Side-chain choices for a minibinder against an FHA domain-containing protein

This site on an FHA domain-containing protein asks a binder to handle two kinds of chemistry at once. A helix displays nonpolar side chains among acidic ones, while the neighboring strands and loops mix aromatic rings, amides and charges of both signs. Covering nonpolar surface is generally favorable, but polar groups that lose their water need new partners.

The target sequence is: MASLSQLVDNVVVNTFELQQPVIRIGRRPDNNICIDEISVSGQHAVIEVVPNAYLEGTVDFYIVDSNSTNGTFVNDLRVEGRQRLNSNDMIRIGWNEFRFIDEEENALEKTAYILD

The starting binder, with 69 residues and three helices, is: SEEAIDAFLDTLSKEEFEEALDNLFKAIVRVAQNLEEPKGQSKARVEKDKRKFKRWSEIYAFMEKKLAQ

A model of the two together, with the target as the first chain:
């Protein structure tokens, strides 16, 4: 289970579940996540959900900037090309901030931290 | 320490032990993937992932030996 949680002043104001193989993000209403805000391009970014090559039954998440006007940023670094997402990454699309949460990744790391 | 890990593992049922081992394996794989694809990751994150990979692999090997006994 994975989601994007939209943040305003560190408070979650919206949460979007990532349940499709391709999640389109942009200002246009035909996106899966529609952000009706001027700093966001009509088609701004895409999150791709890809089966993990090594771990059957798990998926990886990649983000791609769709030639947006203002860019797509992960942890304050501009996305260039196709980039893998890790749980708790901060994504910025225009003036809008989102926390990416991958609950399966979080659960695996919790076990590892207890053992460490 | 190995003593602390050993004591914790002794509190687990066989099923819990095997689940923890499987979860650790999956965690190691995901960290290895990050190290193979470091694009967009800070230098600090890459160094942290290298330490995790090494340490978690050592723990995995310890658990494998314990389970075989």
């Amino acid at each position: 289970m994975a989601s994007l949680s939209q943040l305003v002043d560190n408070v979650v104001v919206n949460t979007f579940e990532l349940q499709q193989p391709v999640i389109r993000i942009g200002r246009r209403p035909d996106n899966n996540i529609c952000i009706d805000e001027i700093s966001v391009s009509g088609q701004h970014a895409v999150i791709e959900v890809v089966p993990n090559a090594y771990l059957e039954g798990t998926v990886d998440f990649y983000i791609v900037d769709s030639n947006s006007t203002n860019g797509t940023f992960v942890n304050d670094l501009r996305v260039e090309g196709r980039q893998r997402l890790n749980s708790n990454d901060m994504i910025r699309i225009g003036w809008n901030e989102f926390r990416f949460i991958d609950e399966e990744e979080n659960a695996l790391e919790k076990t590892a931290y207890i053992l460490d | 320490s190995e003593e602390a890990i050993d004591a914790f593992l002794d509190t687990l049922s066989k099923e819990e032990f095997e689940e923890a081992l499987d979860n650790l394996f999956k965690a190691i794989v995901r960290v290895a993937q990050n190290l193979e694809e470091p694009k967009g990751q800070s230098k600090a994150r890459v160094e942290k992932d290298k330490r995790k990979f090494k340490r978690w692999s050592e723990i995995y090997a310890f658990m494998e030996k314990k389970l075989a006994q």

Every judgment of binding here comes from a prediction of the interface, so structures and outcomes alike are computed, not measured. Each variant is made from, and compared with, the best design so far, called the baseline. Mutations are always in the binder, and the contact partners named for a binder residue are always in the target.

The first variant combines L24V in helix 2 with E37Y and G40S in the following loop. L24 rests on target A112 and L115, E37 hydrogen-bonds to Y62, and G40 grazes L77 and Q83. The predicted effect is negative. V24 shifts to T111 and A112, and Y37 finds no stable partner. These changes probably outweigh a new backbone hydrogen bond from S40 to Q83.

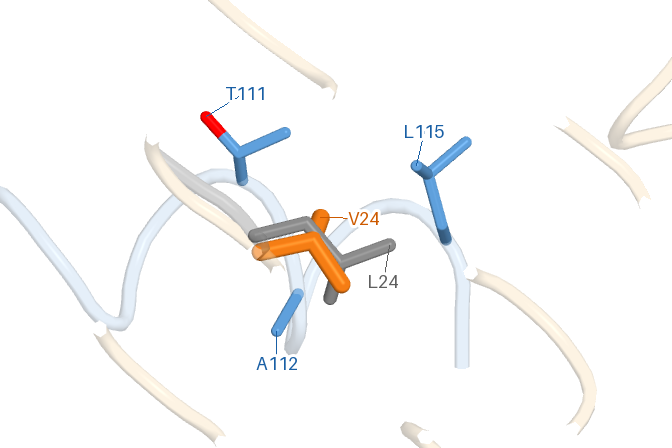
L24V, with the old side chain in gray, the new one in orange, and target T111, A112 and L115 in blue. These views use one predicted model apiece and draw its polar contacts as dashes; a bond that most other predictions lack is treated as absent in the text.

R30K changes a helix 2 arginine that forms salt bridges with target D60 and D102 and leans on E105, but lies near the like-charged R84. The predicted effect is positive, and this becomes the baseline. K30 keeps the D60 bridge, packs against L55 and hydrogen-bonds to the backbone of V59. Its charge is still near R84, so better fit is a likelier explanation than relief of repulsion.

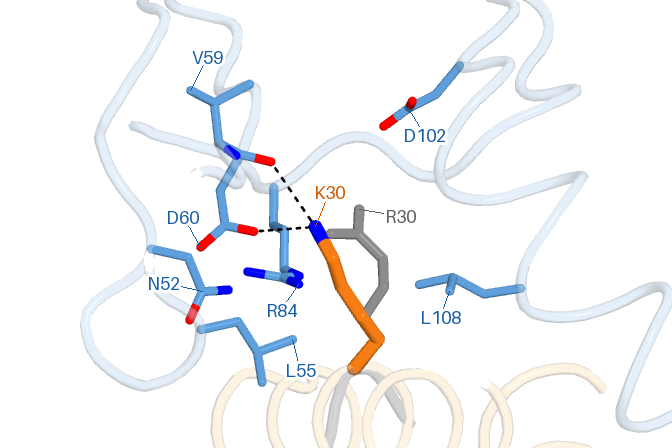
R30K among target L55, V59, D60, R84 and D102.

K30L replaces that lysine, with its links to target L55, V59 and D60, and comes with E18L and K39E. E18 has no lasting target contact, and K39 only brushes Q83. Together they have a positive predicted effect, and all three are carried forward. L30 keeps the L55 packing, L18 stays off the target, and E39 remains marginal. Binder E37 now lies against target R84, and binder Q41 hydrogen-bonds to that arginine's backbone. Removing positive charge near R84 may help, though no mutation is isolated.

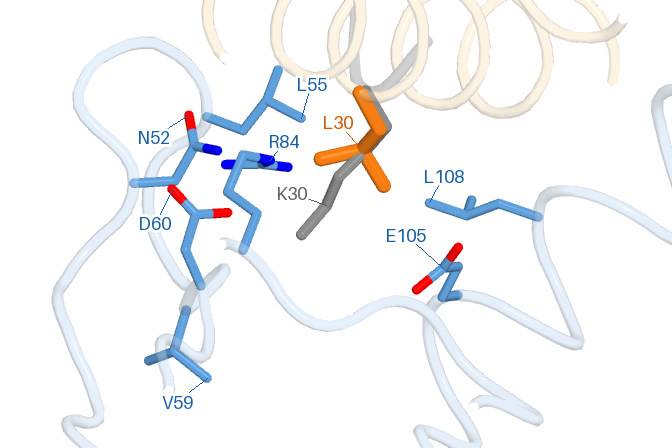
K30L near target L55, D60 and R84.

Next come N23I, E36F and G40E. N23, in helix 2, contacts target L108 and hydrogen-bonds to T111, while E36 skims Y54 and G40 skims L77 and Q83. The predicted effect is strongly negative. I23 preserves the packing but cannot make the hydrogen bond, and neither F36 nor E40 gains a firm contact. Binder A27 also loses L108, and E37 loses Y62, suggesting a disturbance beyond the mutated sites.

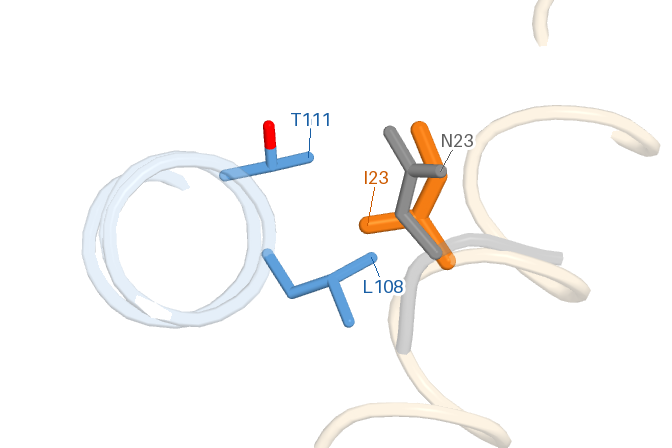
N23I beside target L108 and T111.

N34R, E37S and R55L alter three polar contacts. N34 in helix 2 hydrogen-bonds to target R84 and N86, E37 engages Y62 and R84, and R55 in helix 3 pairs with D116. This set has a large negative predicted effect. The binder can no longer be placed reliably, so new contacts cannot be read. Disrupting several polar pairings at once is a plausible cause.

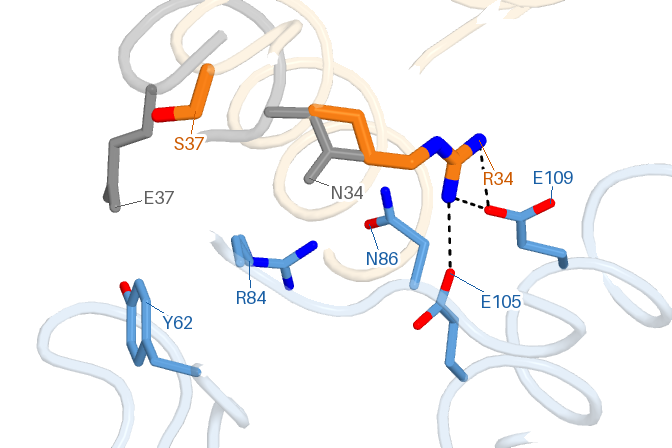
N34R and E37S with target Y62, R84 and N86.

K43P replaces a helix 3 lysine that has no persistent contact with the target. The predicted effect is about neutral, and the baseline stands. P43 makes no stable contact either. Proline usually disrupts helices, but may be tolerated this near the start of one.

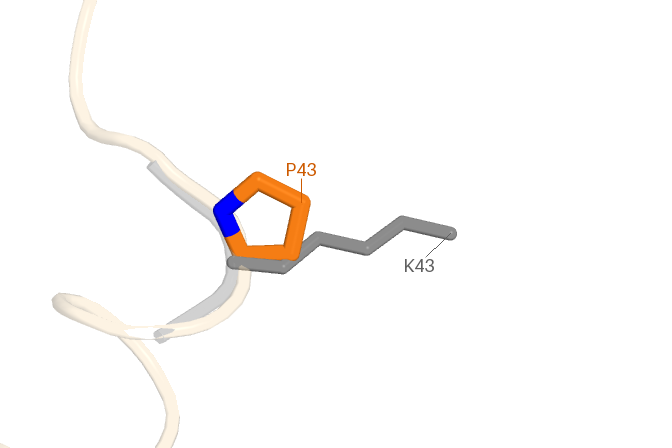
K43P, with no target residue close enough to draw.

A27G, W56H and I59L all face the target helix. A27 in helix 2 sits on L108, while in helix 3 W56 covers E109 and A112, and I59 meets L115 and D116. Here the predicted effect is negative. G27 and H56 make only glancing contact, and L59 retains just L115, so reduced packing probably explains the decline.

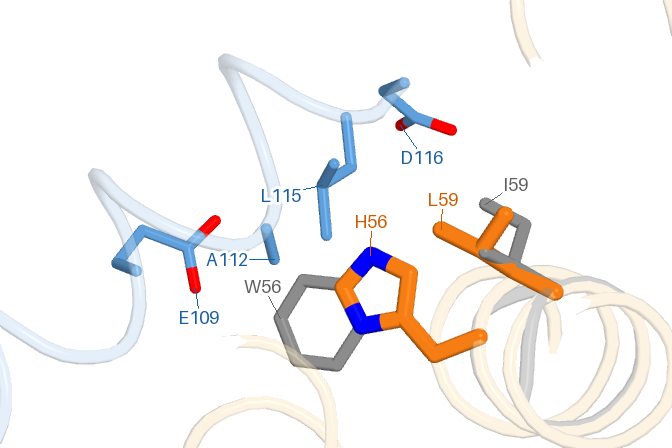
W56H and I59L facing target E109, A112, L115 and D116.

Another variant joins L24I, Q33R and G40S. L24 touches target A112 and G40 grazes L77 and Q83, while Q33 in helix 2 hydrogen-bonds to N52 and lies against Y54 and R84. The result is a strongly negative predicted effect. I24 keeps A112 and S40 bonds to Q83. R33 exchanges N52 and R84 for a salt bridge with D60 and a hydrogen bond to Y62. However, binder N23 and A27 lose L108, and V29 loses Y54, suggesting that the new interactions come at the cost of how helix 2 sits.

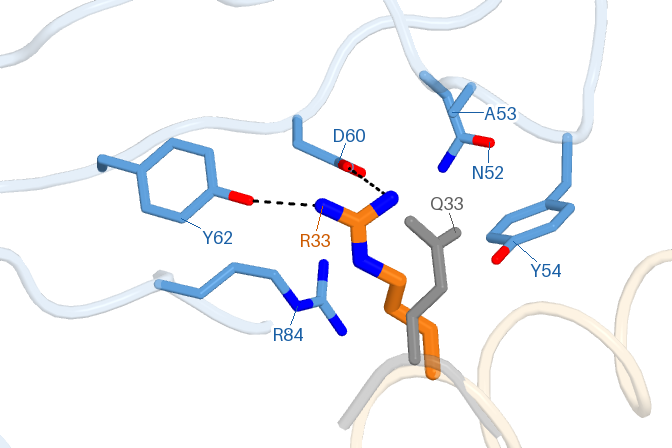
Q33R among target N52, Y54, D60, Y62 and R84.

V29Y, E37W and G40H each introduce a ring. V29 in helix 2 nestles against target Y54 and L55, E37 holds Y62 and R84, and G40 hardly reaches L77 and Q83. Their combined predicted effect is negative. Y29 keeps the same partners and H40 meets Q83, but W37 has no steady partner. Binder Q33 and Q41 also lose their hydrogen bonds, so the added bulk seems to unsettle the polar network.

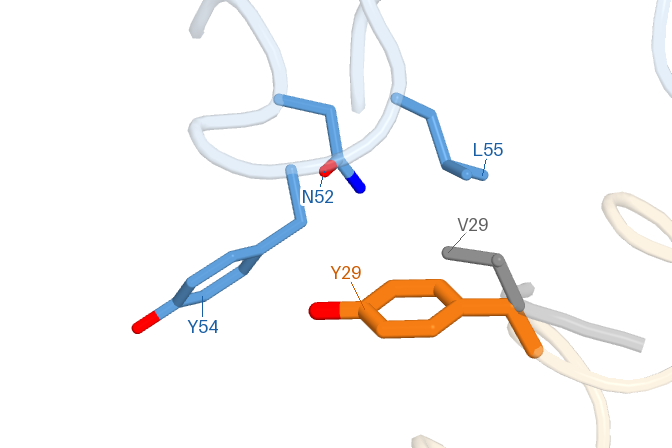
V29Y beside target N52, Y54 and L55.

Q33Y, I59Y and M63Y put tyrosine at both ends of the interface. Q33 contacts target N52, Y54 and R84, while I59 and M63 in helix 3 share L115, with I59 also reaching D116. The predicted effect is negative by a wide margin. No dependable binding arrangement emerges. Crowding is possible, but there are no contacts to confirm it.

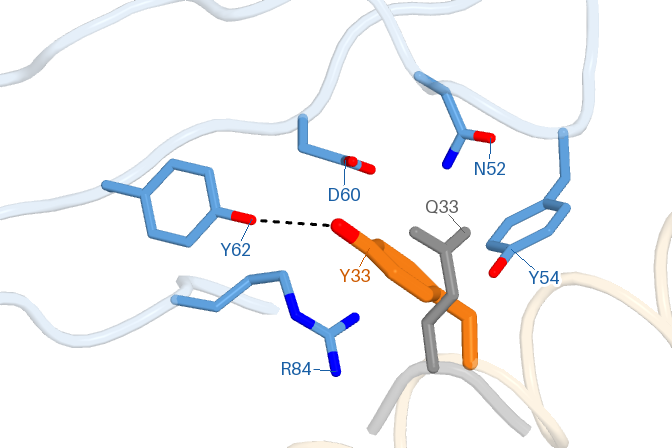
Q33Y with target N52, Y54 and R84.

A27G, G40N and R45Q come next. A27 touches target L108, G40 brushes L77 and Q83, and R45 in helix 3 hydrogen-bonds to N86 and forms a salt bridge with D89. A large negative predicted effect follows, and the binder's placement becomes uncertain. Glycine tends to weaken helices and glutamine cannot form a salt bridge, but the contributions cannot be separated.

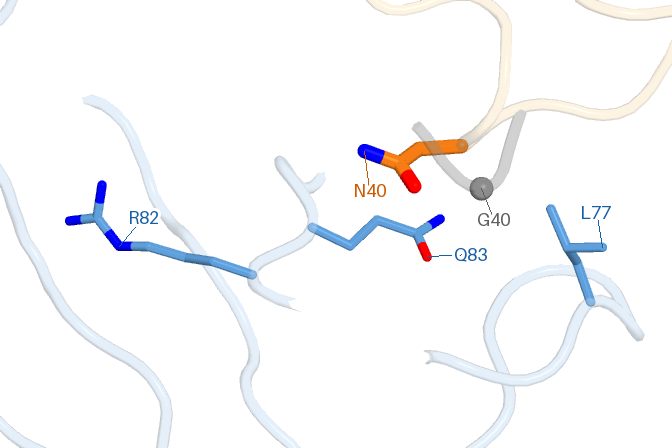
G40N near target L77, R82 and Q83.

N34D swaps the amide that hydrogen-bonds to target R84 and N86 for an acid of similar shape. The predicted effect is strongly negative. D34 forms a salt bridge with R84 and still bonds to N86, yet binder E37 loses Y62 and A27 loses L108. The new charge may repel the binder's own E37 or be costly to strip of water. An added salt bridge need not improve an interface.

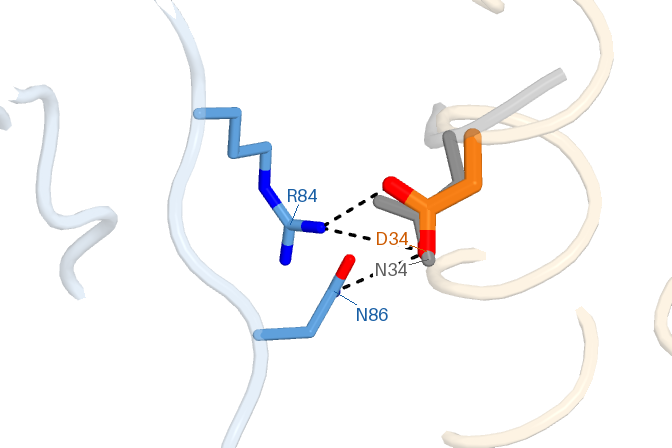
N34D beside target R84 and N86.

I5L in helix 1 is combined with L21M and I28T in helix 2. I5 only just reaches target L115, and the other two have no regular target contact. The predicted effect is positive, and all three enter the baseline. L5 now packs against L115, while M21 and T28 stay off the target. Better coverage of L115 is the visible explanation, although the other mutations could act through the binder's fold.

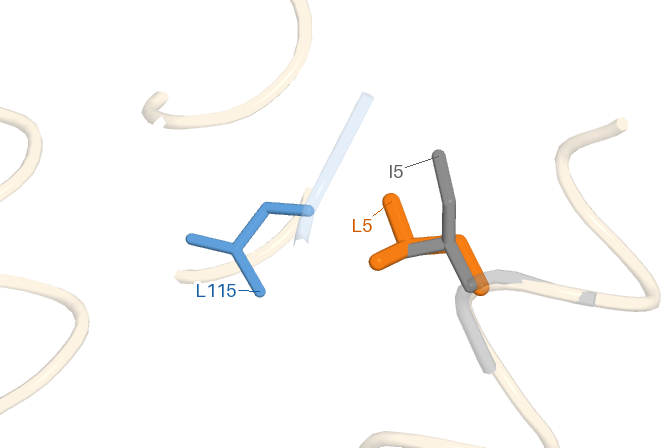
I5L next to target L115.

N34S shortens the side chain that bridges target R84 and N86. This has a negative predicted effect. S34 bonds only to N86, while binder Q33 and Q41 lose contacts with R84, and R45 loses its hydrogen bond to N86. Taken with N34D, this suggests that the position needs both the reach and the neutral amide of asparagine.

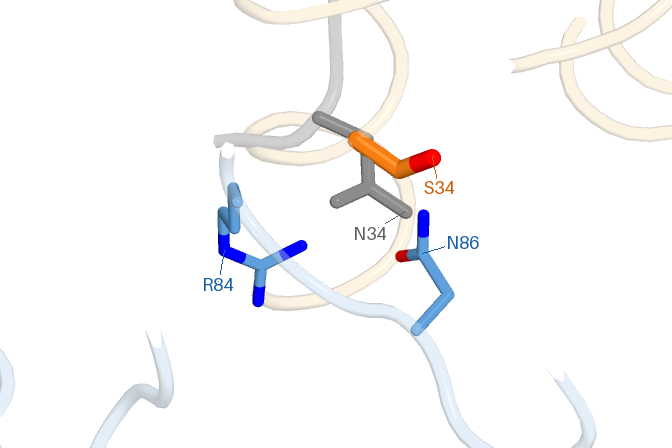
N34S with target R84 and N86.

E37I replaces the loop glutamate that hydrogen-bonds to target Y62 and rests on Y62 and R84. The predicted effect comes out negative. I37 makes no lasting contact, and binder Q33 and Q41 lose their hold on R84. Tyrosine and tryptophan also disengage here, so a flexible carboxylate probably suits this hydroxyl and positive charge better than bulk does.

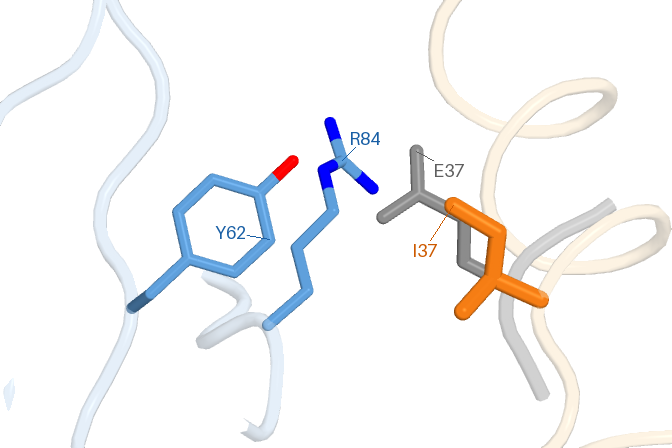
E37I near target Y62 and R84.

Q33D, R55Q and W56L span both patches. Q33 engages target N52, Y54 and R84, R55 pairs with D116, and W56 lies across E109, A112 and Y113. The predicted effect is large and negative, with no trustworthy model of the complex. Shorter reach, lost charge and a smaller packing surface could each contribute.

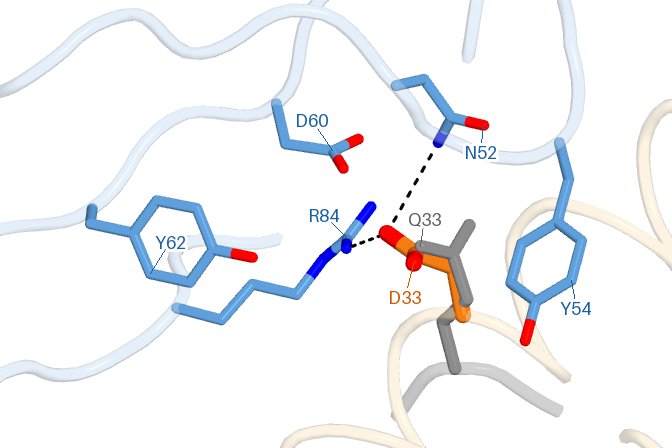
Q33D among target N52, Y54, D60 and R84.

A27G, N34S and I59K alter the alanine on target L108, the asparagine bonded to R84 and N86, and the isoleucine against L115 and D116. Their predicted effect is strongly negative. G27 and S34 scarcely reach their partners. K59 keeps its packing and adds a salt bridge with D116, which apparently cannot offset the weakened helix 2 contacts.

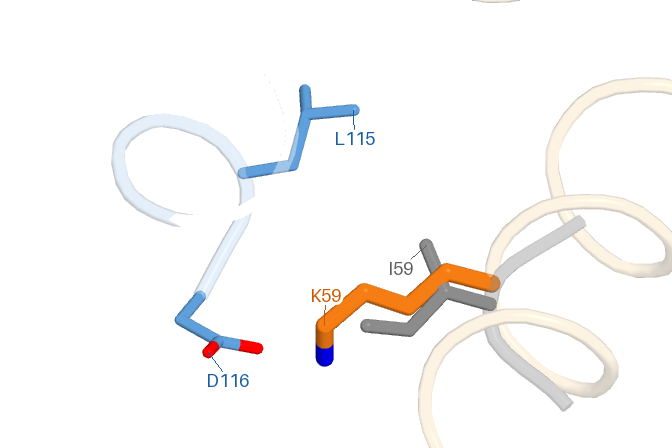
I59K facing target L115 and D116.

Q33Y now appears alone, replacing the glutamine that bonds to target N52 and lies against Y54 and R84. The predicted effect is sharply negative. Y33 packs against Y54, D60 and R84 without the N52 hydrogen bond. Binder E37 loses its packing and Q41 its bond to R84, so the ring probably displaces neighbors that a slim amide accommodates.

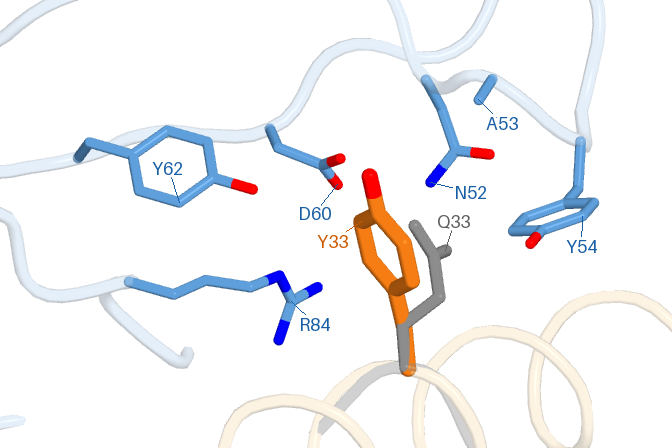
Q33Y beside target N52, Y54, D60, Y62 and R84.

A20I, A27G and W56M lie along the target helix, where A20 grazes T111 and L115, A27 meets L108, and W56 covers E109, A112 and Y113. This combination has a strongly negative predicted effect. I20 gains nothing, G27 hardly reaches L108, and M56 keeps only A112. Binder F8 also loses I114, and N23 its hydrogen bond to T111, consistent with a generally looser fit.

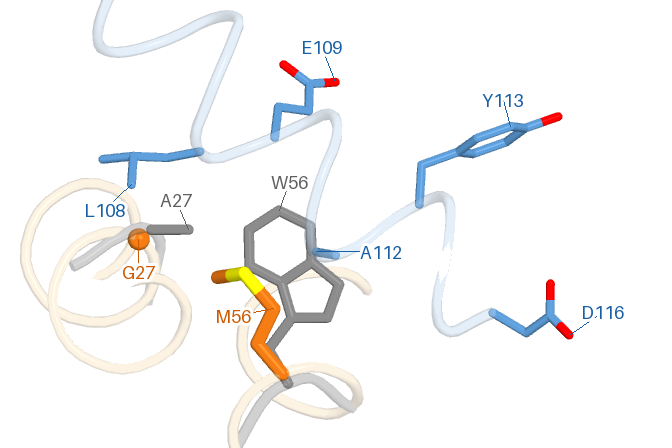
W56M and A27G with target L108, E109, A112 and Y113.

The best design overall carries I5L, E18L, L21M, I28T, R30L (by way of lysine) and K39E. It ranks far above the start, and its interface is predicted with confidence.

Its sequence is: SEEALDAFLDTLSKEEFLEAMDNLFKATVLVAQNLEEPEGQSKARVEKDKRKFKRWSEIYAFMEKKLAQ

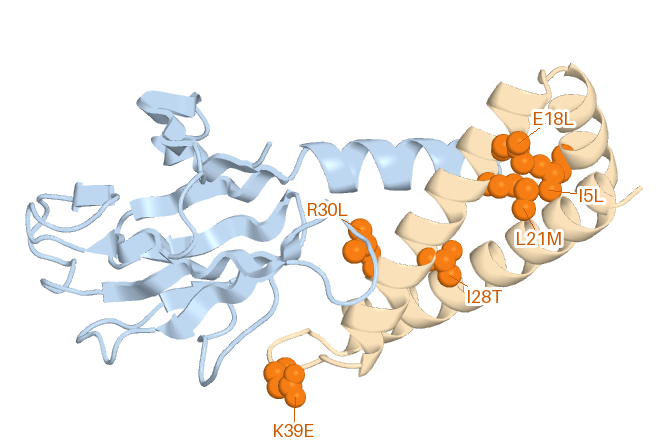
The final complex, with the target in pale blue, the binder in pale orange, and side chains that differ from the start as orange spheres.

Along the target helix, the predictions favor close nonpolar packing. Binder L5, F8, L24, I59 and M63 gather around target L115, A27 sits on L108, and the broad ring of W56 covers E109, A112 and Y113. Polar contacts border this patch, from binder N23 to T111, K52 to E109 and Y113, and R55 to D116. Variants with glycine at 27 or a smaller residue at 56 all fare worse, though those mutations never appear alone.

Over the target's strands and loops, the predictions favor aliphatic side chains at binder positions 29 and 30 against target L55, beside a closely fitted polar network. Single mutations give the clearest support to glutamine at 33 for target N52, asparagine at 34 for R84 and N86, and glutamate at 37 for Y62, while binder Q41 and R45 extend the network in the model. The predictions disfavor bulky replacements at 33 or 37, an acid or a shorter side chain at 34, and new salt bridges that come at the expense of existing packing and hydrogen bonds.